User: The target is a bacterial polynucleotide kinase PNKP phosphatase domain-containing protein.

Target sequence: MKLMPDKTVIVDLDGTLALNKHRSHYIDKSSGRKPDWISYFEACDADLPNQSVIETVNALKKQGYRVHIFSARGDIVRAKTVEWLSLHGVEYDALTMREMDTYTADEILKRFWLLDLYPNYKKDILCVFDDRDKVVKMWRELGLTCFQVAEGNF

Starting minibinder: KLTAEEVFEIFKRRMREEVKEEVPGVTDEQIDKLADFLMMLDEMFDHYNGDIEDEDDLFDEDDFDDDEDGNINFADLFRMIKKAVVRKLQQ

Co-folded model of the target and the binder:
Amino acid sequence: MKLMPDKTVIVDLDGTLALNKHRSHYIDKSSGRKPDWISYFEACDADLPNQSVIETVNALKKQGYRVHIFSARGDIVRAKTVEWLSLHGVEYDALTMREMDTYTADEILKRFWLLDLYPNYKKDILCVFDDRDKVVKMWRELGLTCFQVAEGNF
Amino acid sequence: KLTAEEVFEIFKRRMREEVKEEVPGVTDEQIDKLADFLMMLDEMFDHYNGDIEDEDDLFDEDDFDDDEDGNINFADLFRMIKKAVVRKLQQ
């Protein structure tokens, strides 16, 4: 019998399940160019997998936890994202992505999704995996346990 | 410039008006309860930097860039929250 049946694990994609450094130049403000978000998102099919995180999340799903991916990645690349997840063996139950033409900051967007989809989150959420400092701070301020998987000062 | 209290009241008033157009017969109290929860409005106003001049500026989507840390795009937020409030009231 599972210790915490029917609980959900929330998992970030960029910088957590998928390594996105190879495409960071598209949005690098120090370049003097305006960010090219479309090119940034479109290059996601070349991301390397973060095996440690993928294997950890898959083990939790095998134990019966629900896995819900929250990604601020633009949903214009939803098909590429689903293919990437399948290619790298990520097991998940749901994938929520940023709707086209939504410019809300990542931490506000993910907080909204949590409250909209999981109004009883203190009961229903086991933990969160994320990397970005601002977003990790938001998860912890809501009282959720967040495993910060990498440096996230960005 | 609008104060945080003025921004909050404009946001609530407009939310009530637009939700009632889509869900006739709903009360202000029902709308406010859902909107406040979905946005955690009191925490939102802790981040308001006082740069909004009027209601038109509050809901202006143009020239807003997520490059600026701590800035809130109220137009995006309003749209997302209204859609969720309407959906929940129609369930």

Expert: All structures and binding changes here are predictions, not measurements.

User: Binder Lys83 forms a salt bridge with target Glu99. Tell me whether isoleucine in its place affects binding.

Expert: It seems to: predicted binding weakens. Ile83 makes no lasting contact, so the lost charge pairing probably matters. The starting design remains the reference, the best so far, on which each variant is built.

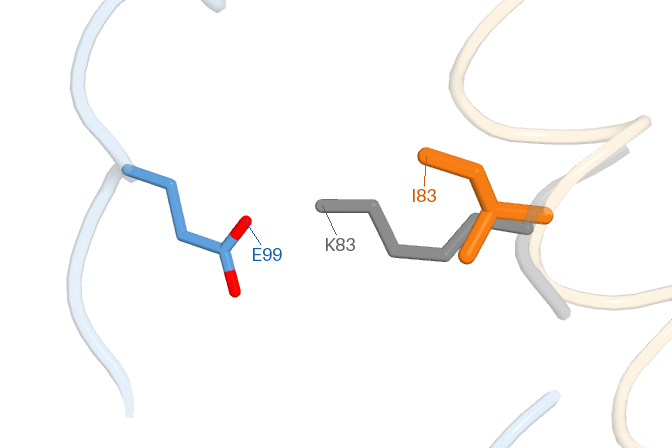
Isoleucine in place of Lys83 beside target Glu99, with the old side chain gray, the new one orange and target residues blue. Throughout, dashed lines are the polar contacts of just the one model drawn; a bond that most other predictions lack is treated as absent in the text.

User: The binder's loop residue Asp67 rests against target Lys29 and hydrogen-bonds to it through the backbone. Can glycine in its place be regarded as beneficial?

Expert: No, it is predicted to be inconsequential, and the reference stays. Gly67 only grazes target Tyr103 and Ala105, suggesting that the old contact is dispensable.

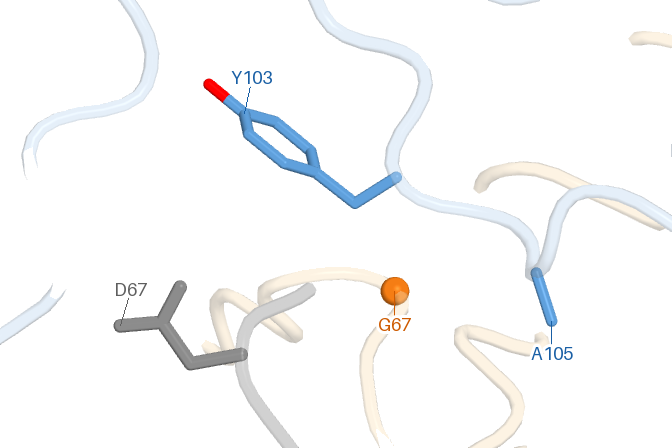
Glycine in place of Asp67, with target Tyr103 and Ala105.

User: Leu38, in binder helix 2, lies against target Phe112, Leu115 and Asp116. Is binding enhanced by isoleucine in its place?

Expert: No, predicted binding is diminished. Ile38 keeps only Phe112, and binder Phe37 loses target Leu115. Branching closer to the backbone probably fits this patch less well.

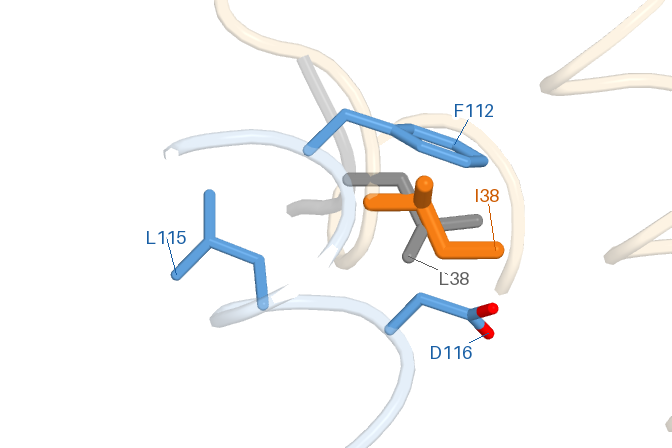
Isoleucine in place of Leu38, with target Phe112, Leu115 and Asp116.

User: In binder helix 4, Met80 touches target Thr104, Leu109 and Phe112, and Ala84 also meets Phe112. Tell me whether phenylalanine in place of Met80, with serine in place of Ala84, affects binding.

Expert: It seems to: predicted binding weakens greatly, and the binder cannot be placed reliably. A rigid ring may crowd the space methionine fills, but this variant does not separate the two mutations.

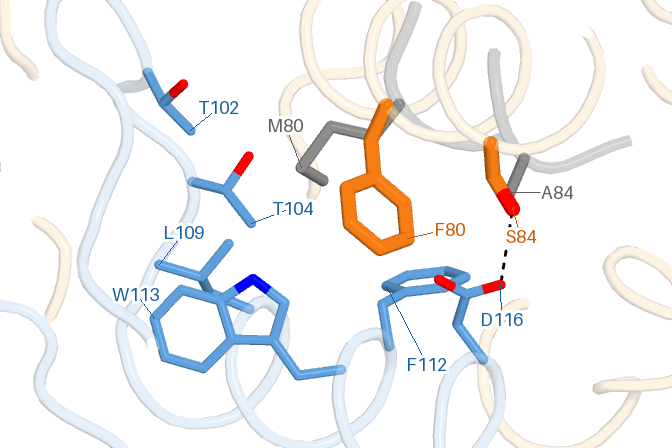
Phenylalanine in place of Met80 and serine in place of Ala84, with target Thr104, Leu109, Phe112 and Asp116.

User: Binder Phe37, in helix 2, touches target Leu115 and Pro119. Binder Asp76, in helix 4, touches target Thr102 and Tyr103 and hydrogen-bonds to the backbone of Tyr103 and Thr104. Can valine in place of Phe37, with lysine in place of Asp76, be considered beneficial?

Expert: No, the pair is predicted to be highly detrimental, and no trustworthy pose emerges. Lysine cannot accept hydrogen bonds as aspartate does, and valine offers less nonpolar surface, so either could contribute.

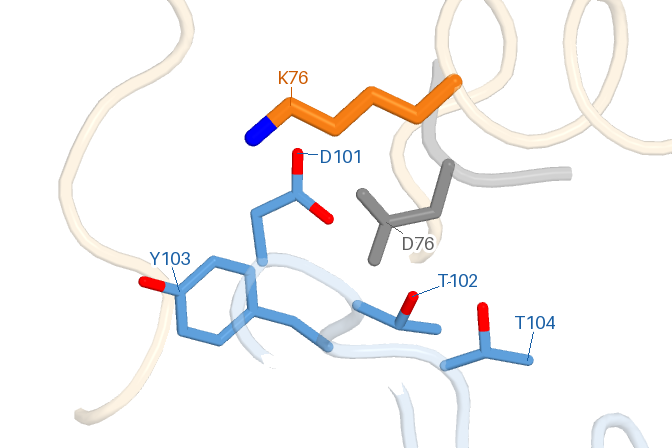
Lysine in place of Asp76, with target Asp101 through Thr104.

User: In the binder's loops, Met40 touches target Leu115 and Leu142, while Glu68 has no consistent partner. Is binding enhanced by aspartate in place of Met40 and tyrosine in place of Glu68?

Expert: Yes, predicted binding is enhanced, and this variant becomes the reference. Asp40 forms a salt bridge with target Arg111. Tyr68 nestles among target Trp37, Phe41, Arg98, Thr102 and Tyr103 and hydrogen-bonds to the Met100 backbone. The charge pair, the filling of an aromatic patch, or both may account for the gain.

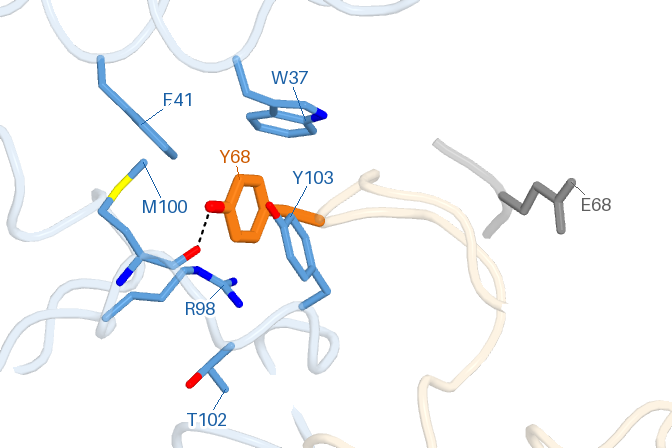
Tyrosine in place of Glu68, with target Trp37, Phe41, Arg98, Met100 and Tyr103.

User: Tell me whether histidine in place of binder Phe37, which lies on target Leu115 and Pro119, affects binding.

Expert: It doesn't appear to in the prediction, so Phe37 stays. His37 loses Pro119 but still touches Leu115 and hydrogen-bonds to its backbone, perhaps an even trade.

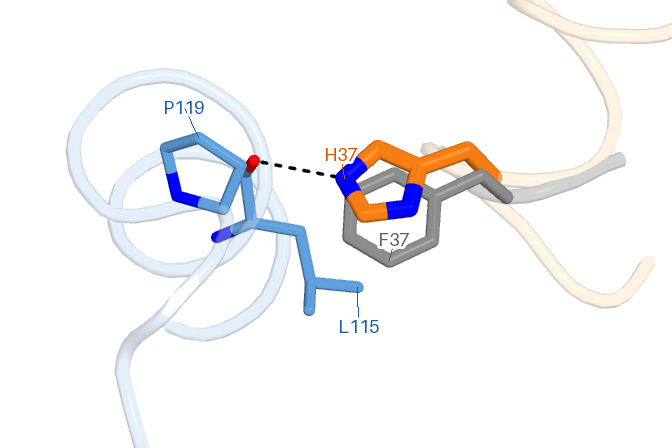
Histidine in place of Phe37, with target Leu115 and Pro119.

User: Can isoleucine in place of both binder Phe37 and Tyr68 be regarded as beneficial? The first meets target Leu115 and Pro119, the second the aromatic patch.

Expert: No, it is computed to be detrimental. Ile37 only brushes Leu115. Ile68 keeps much of the patch but loses target Thr102 and the Met100 hydrogen bond. Both sites may prefer a ring's reach, though either mutation could be responsible.

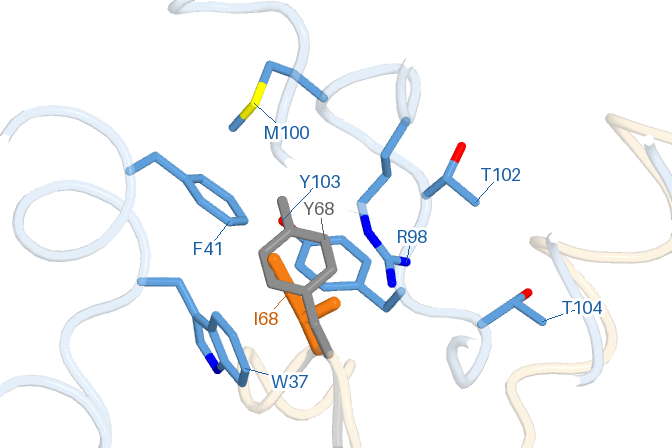
Isoleucine in place of Tyr68, with target Trp37, Phe41, Arg98, Met100 and Tyr103.

User: Glu43, in binder helix 3, touches target Ile108 and sits near the like charge of Glu107. Is binding enhanced by tyrosine in its place?

Expert: Yes, modelled binding is enhanced, making this the reference. Tyr43 lies against target Ile108, Arg111 and Met138, and binder Asp69 gains a salt bridge with target Lys134. Exchanging repulsion for broader packing likely helps.

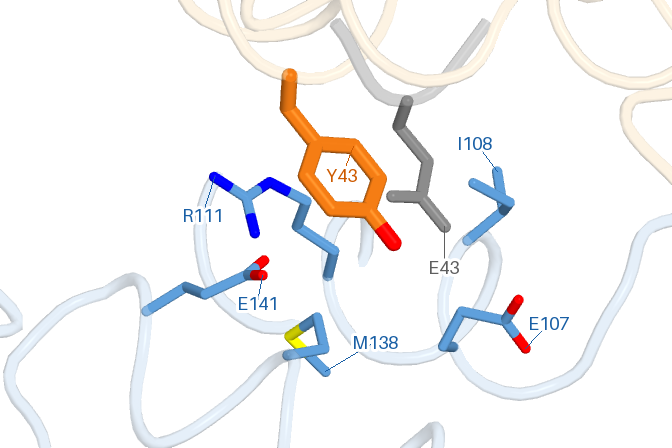
Tyrosine in place of Glu43, with target Glu107, Ile108, Arg111 and Met138.

User: Tell me whether serine in place of binder Ala84, against target Phe112, affects binding on its own.

Expert: It isn't predicted to, and Ala84 stays. Ser84 keeps Phe112 and hydrogen-bonds to target Asp116. This points to phenylalanine at binder position 80 as the likelier cause of their joint loss, although the reference has since changed.

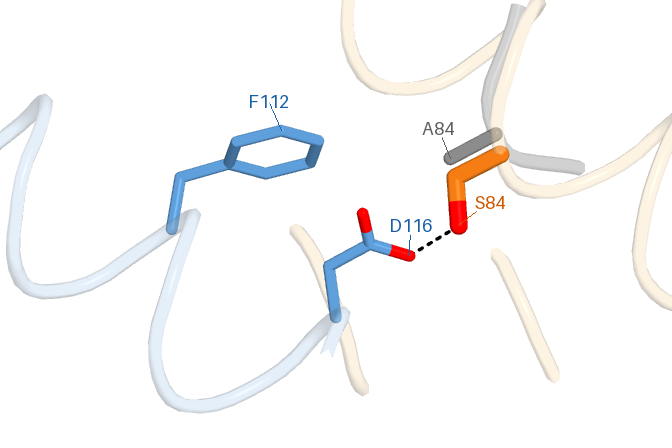
Serine in place of Ala84, with target Phe112 and Asp116.

User: Binder Tyr43 contacts target Ile108, Arg111 and Met138. Can aspartate in its place be considered beneficial?

Expert: No, it is expected to be detrimental. Asp43 scarcely reaches Arg111, and binder Asp69 loses its bridge to target Lys134. The short acid probably sacrifices packing while returning negative charge near the target's glutamates.

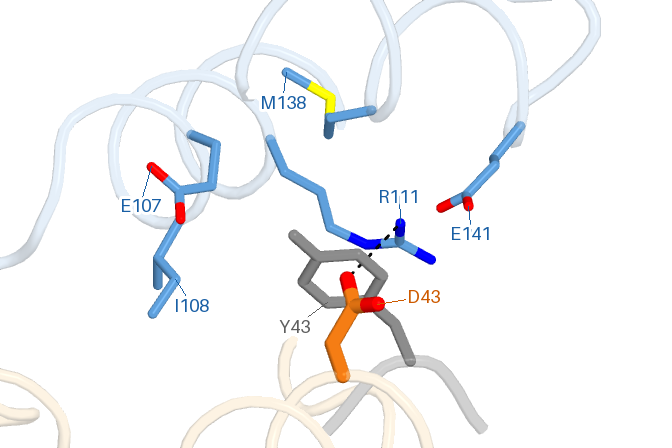
Aspartate in place of Tyr43, with target Glu107, Ile108, Arg111, Met138 and Glu141.

User: Arg87, in binder helix 4, forms a salt bridge with target Asp116. Is binding enhanced by glycine in its place?

Expert: No, predicted binding is essentially unaltered, and Arg87 stays. The bridge disappears, but binder Lys88 also pairs with Asp116, which may cushion the loss.

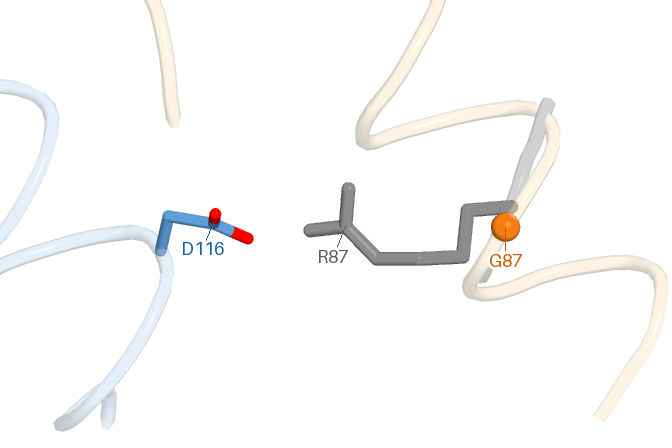
Glycine in place of Arg87, with target Asp116.

User: Val86, in the same binder helix, has no regular contact with the target. Tell me whether isoleucine in its place affects binding.

Expert: It doesn't appear to in the model. Ile86 finds no partner either, which probably explains the result. The reference keeps valine.

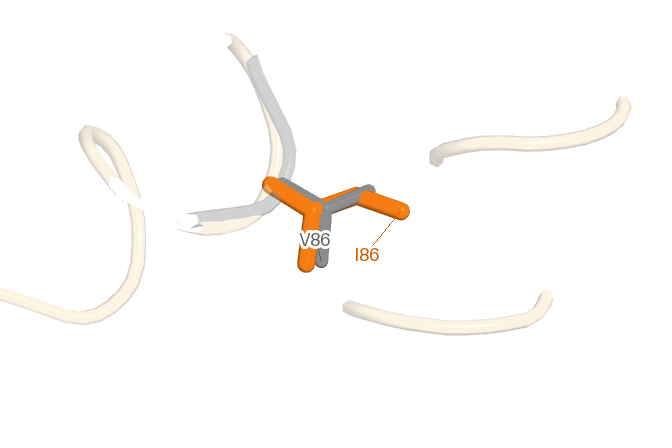
Isoleucine in place of Val86, with no target residue near enough to draw.

User: Binder Leu38 now touches target Leu115 and Asp116. Can isoleucine in its place be regarded as beneficial in this reference?

Expert: No, it is again predicted to be detrimental. Ile38 exchanges those contacts for target Phe112, reinforcing the inference that shape matters here as well as hydrophobicity.

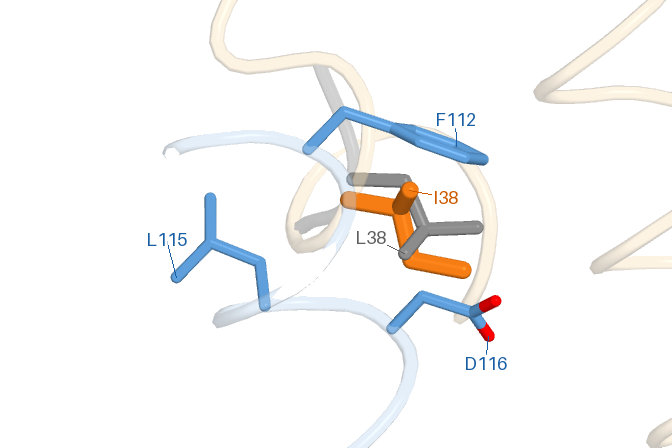
Isoleucine in place of Leu38, with target Phe112, Leu115 and Asp116.

User: His47, in binder helix 3, lacks a stable target partner. Is binding enhanced by lysine in its place?

Expert: Yes, predicted binding is enhanced, and this becomes the reference. Lys47 forms a salt bridge with target Glu107 and lies along Ile108. Its long, positively tipped chain seems to suit both, although binder Leu38 loses target Leu115 and binder Tyr43 loses target Met138.

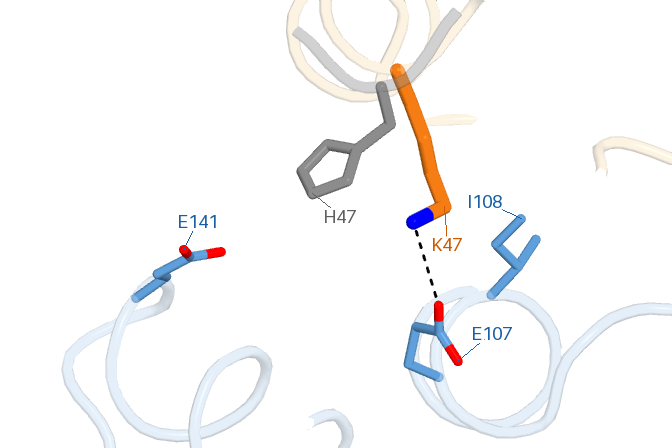
Lysine in place of His47, with target Glu107, Ile108 and Glu141.

User: Which design is best overall, and what does this target want from a binder?

Expert: The best carries aspartate in place of Met40, tyrosine in place of Glu43 and of Glu68, and lysine in place of His47. It is predicted to bind far better than the start, with a confidently modelled interface.

Final sequence: KLTAEEVFEIFKRRMREEVKEEVPGVTDEQIDKLADFLMDLDYMFDKYNGDIEDEDDLFDEDDFDDDYDGNINFADLFRMIKKAVVRKLQQ

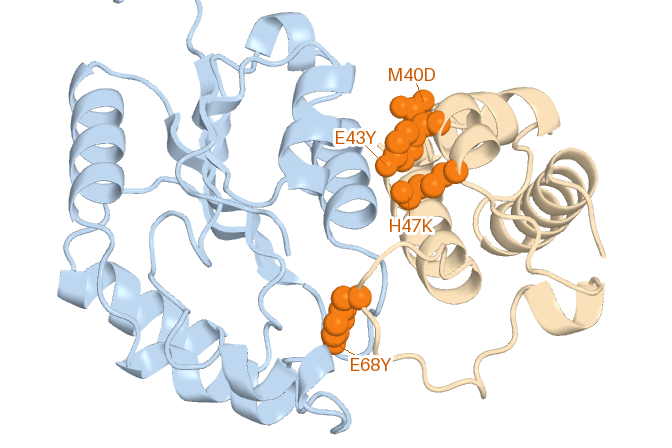
The final complex, with the target pale blue, the binder pale orange and the mutated side chains as orange spheres.

The predictions favor a nonpolar core in which binder Phe37, Leu38, Met80, Ile81 and Ala84 cover target Leu109, Phe112, Leu115 and Pro119. Binder position 38 prefers leucine to isoleucine, while 37 tolerates histidine and 84 tolerates serine.

Around that core, they favor binder Tyr43 against target Arg111, and binder lysines at 47 and 83 facing target Glu107 and Glu99. Binder Asp40 and Tyr68 are favored as a pair, the acid meeting target Arg111 and the ring meeting target Trp37, Arg98 and Tyr103. Binder positions 67, 86 and 87 appear less demanding.

The predictions argue against an acid at binder position 43 and isoleucine at 38 or 83. Phenylalanine at 80, lysine at 76, valine or isoleucine at 37, and isoleucine at 68 also look risky, though each appears only alongside another mutation.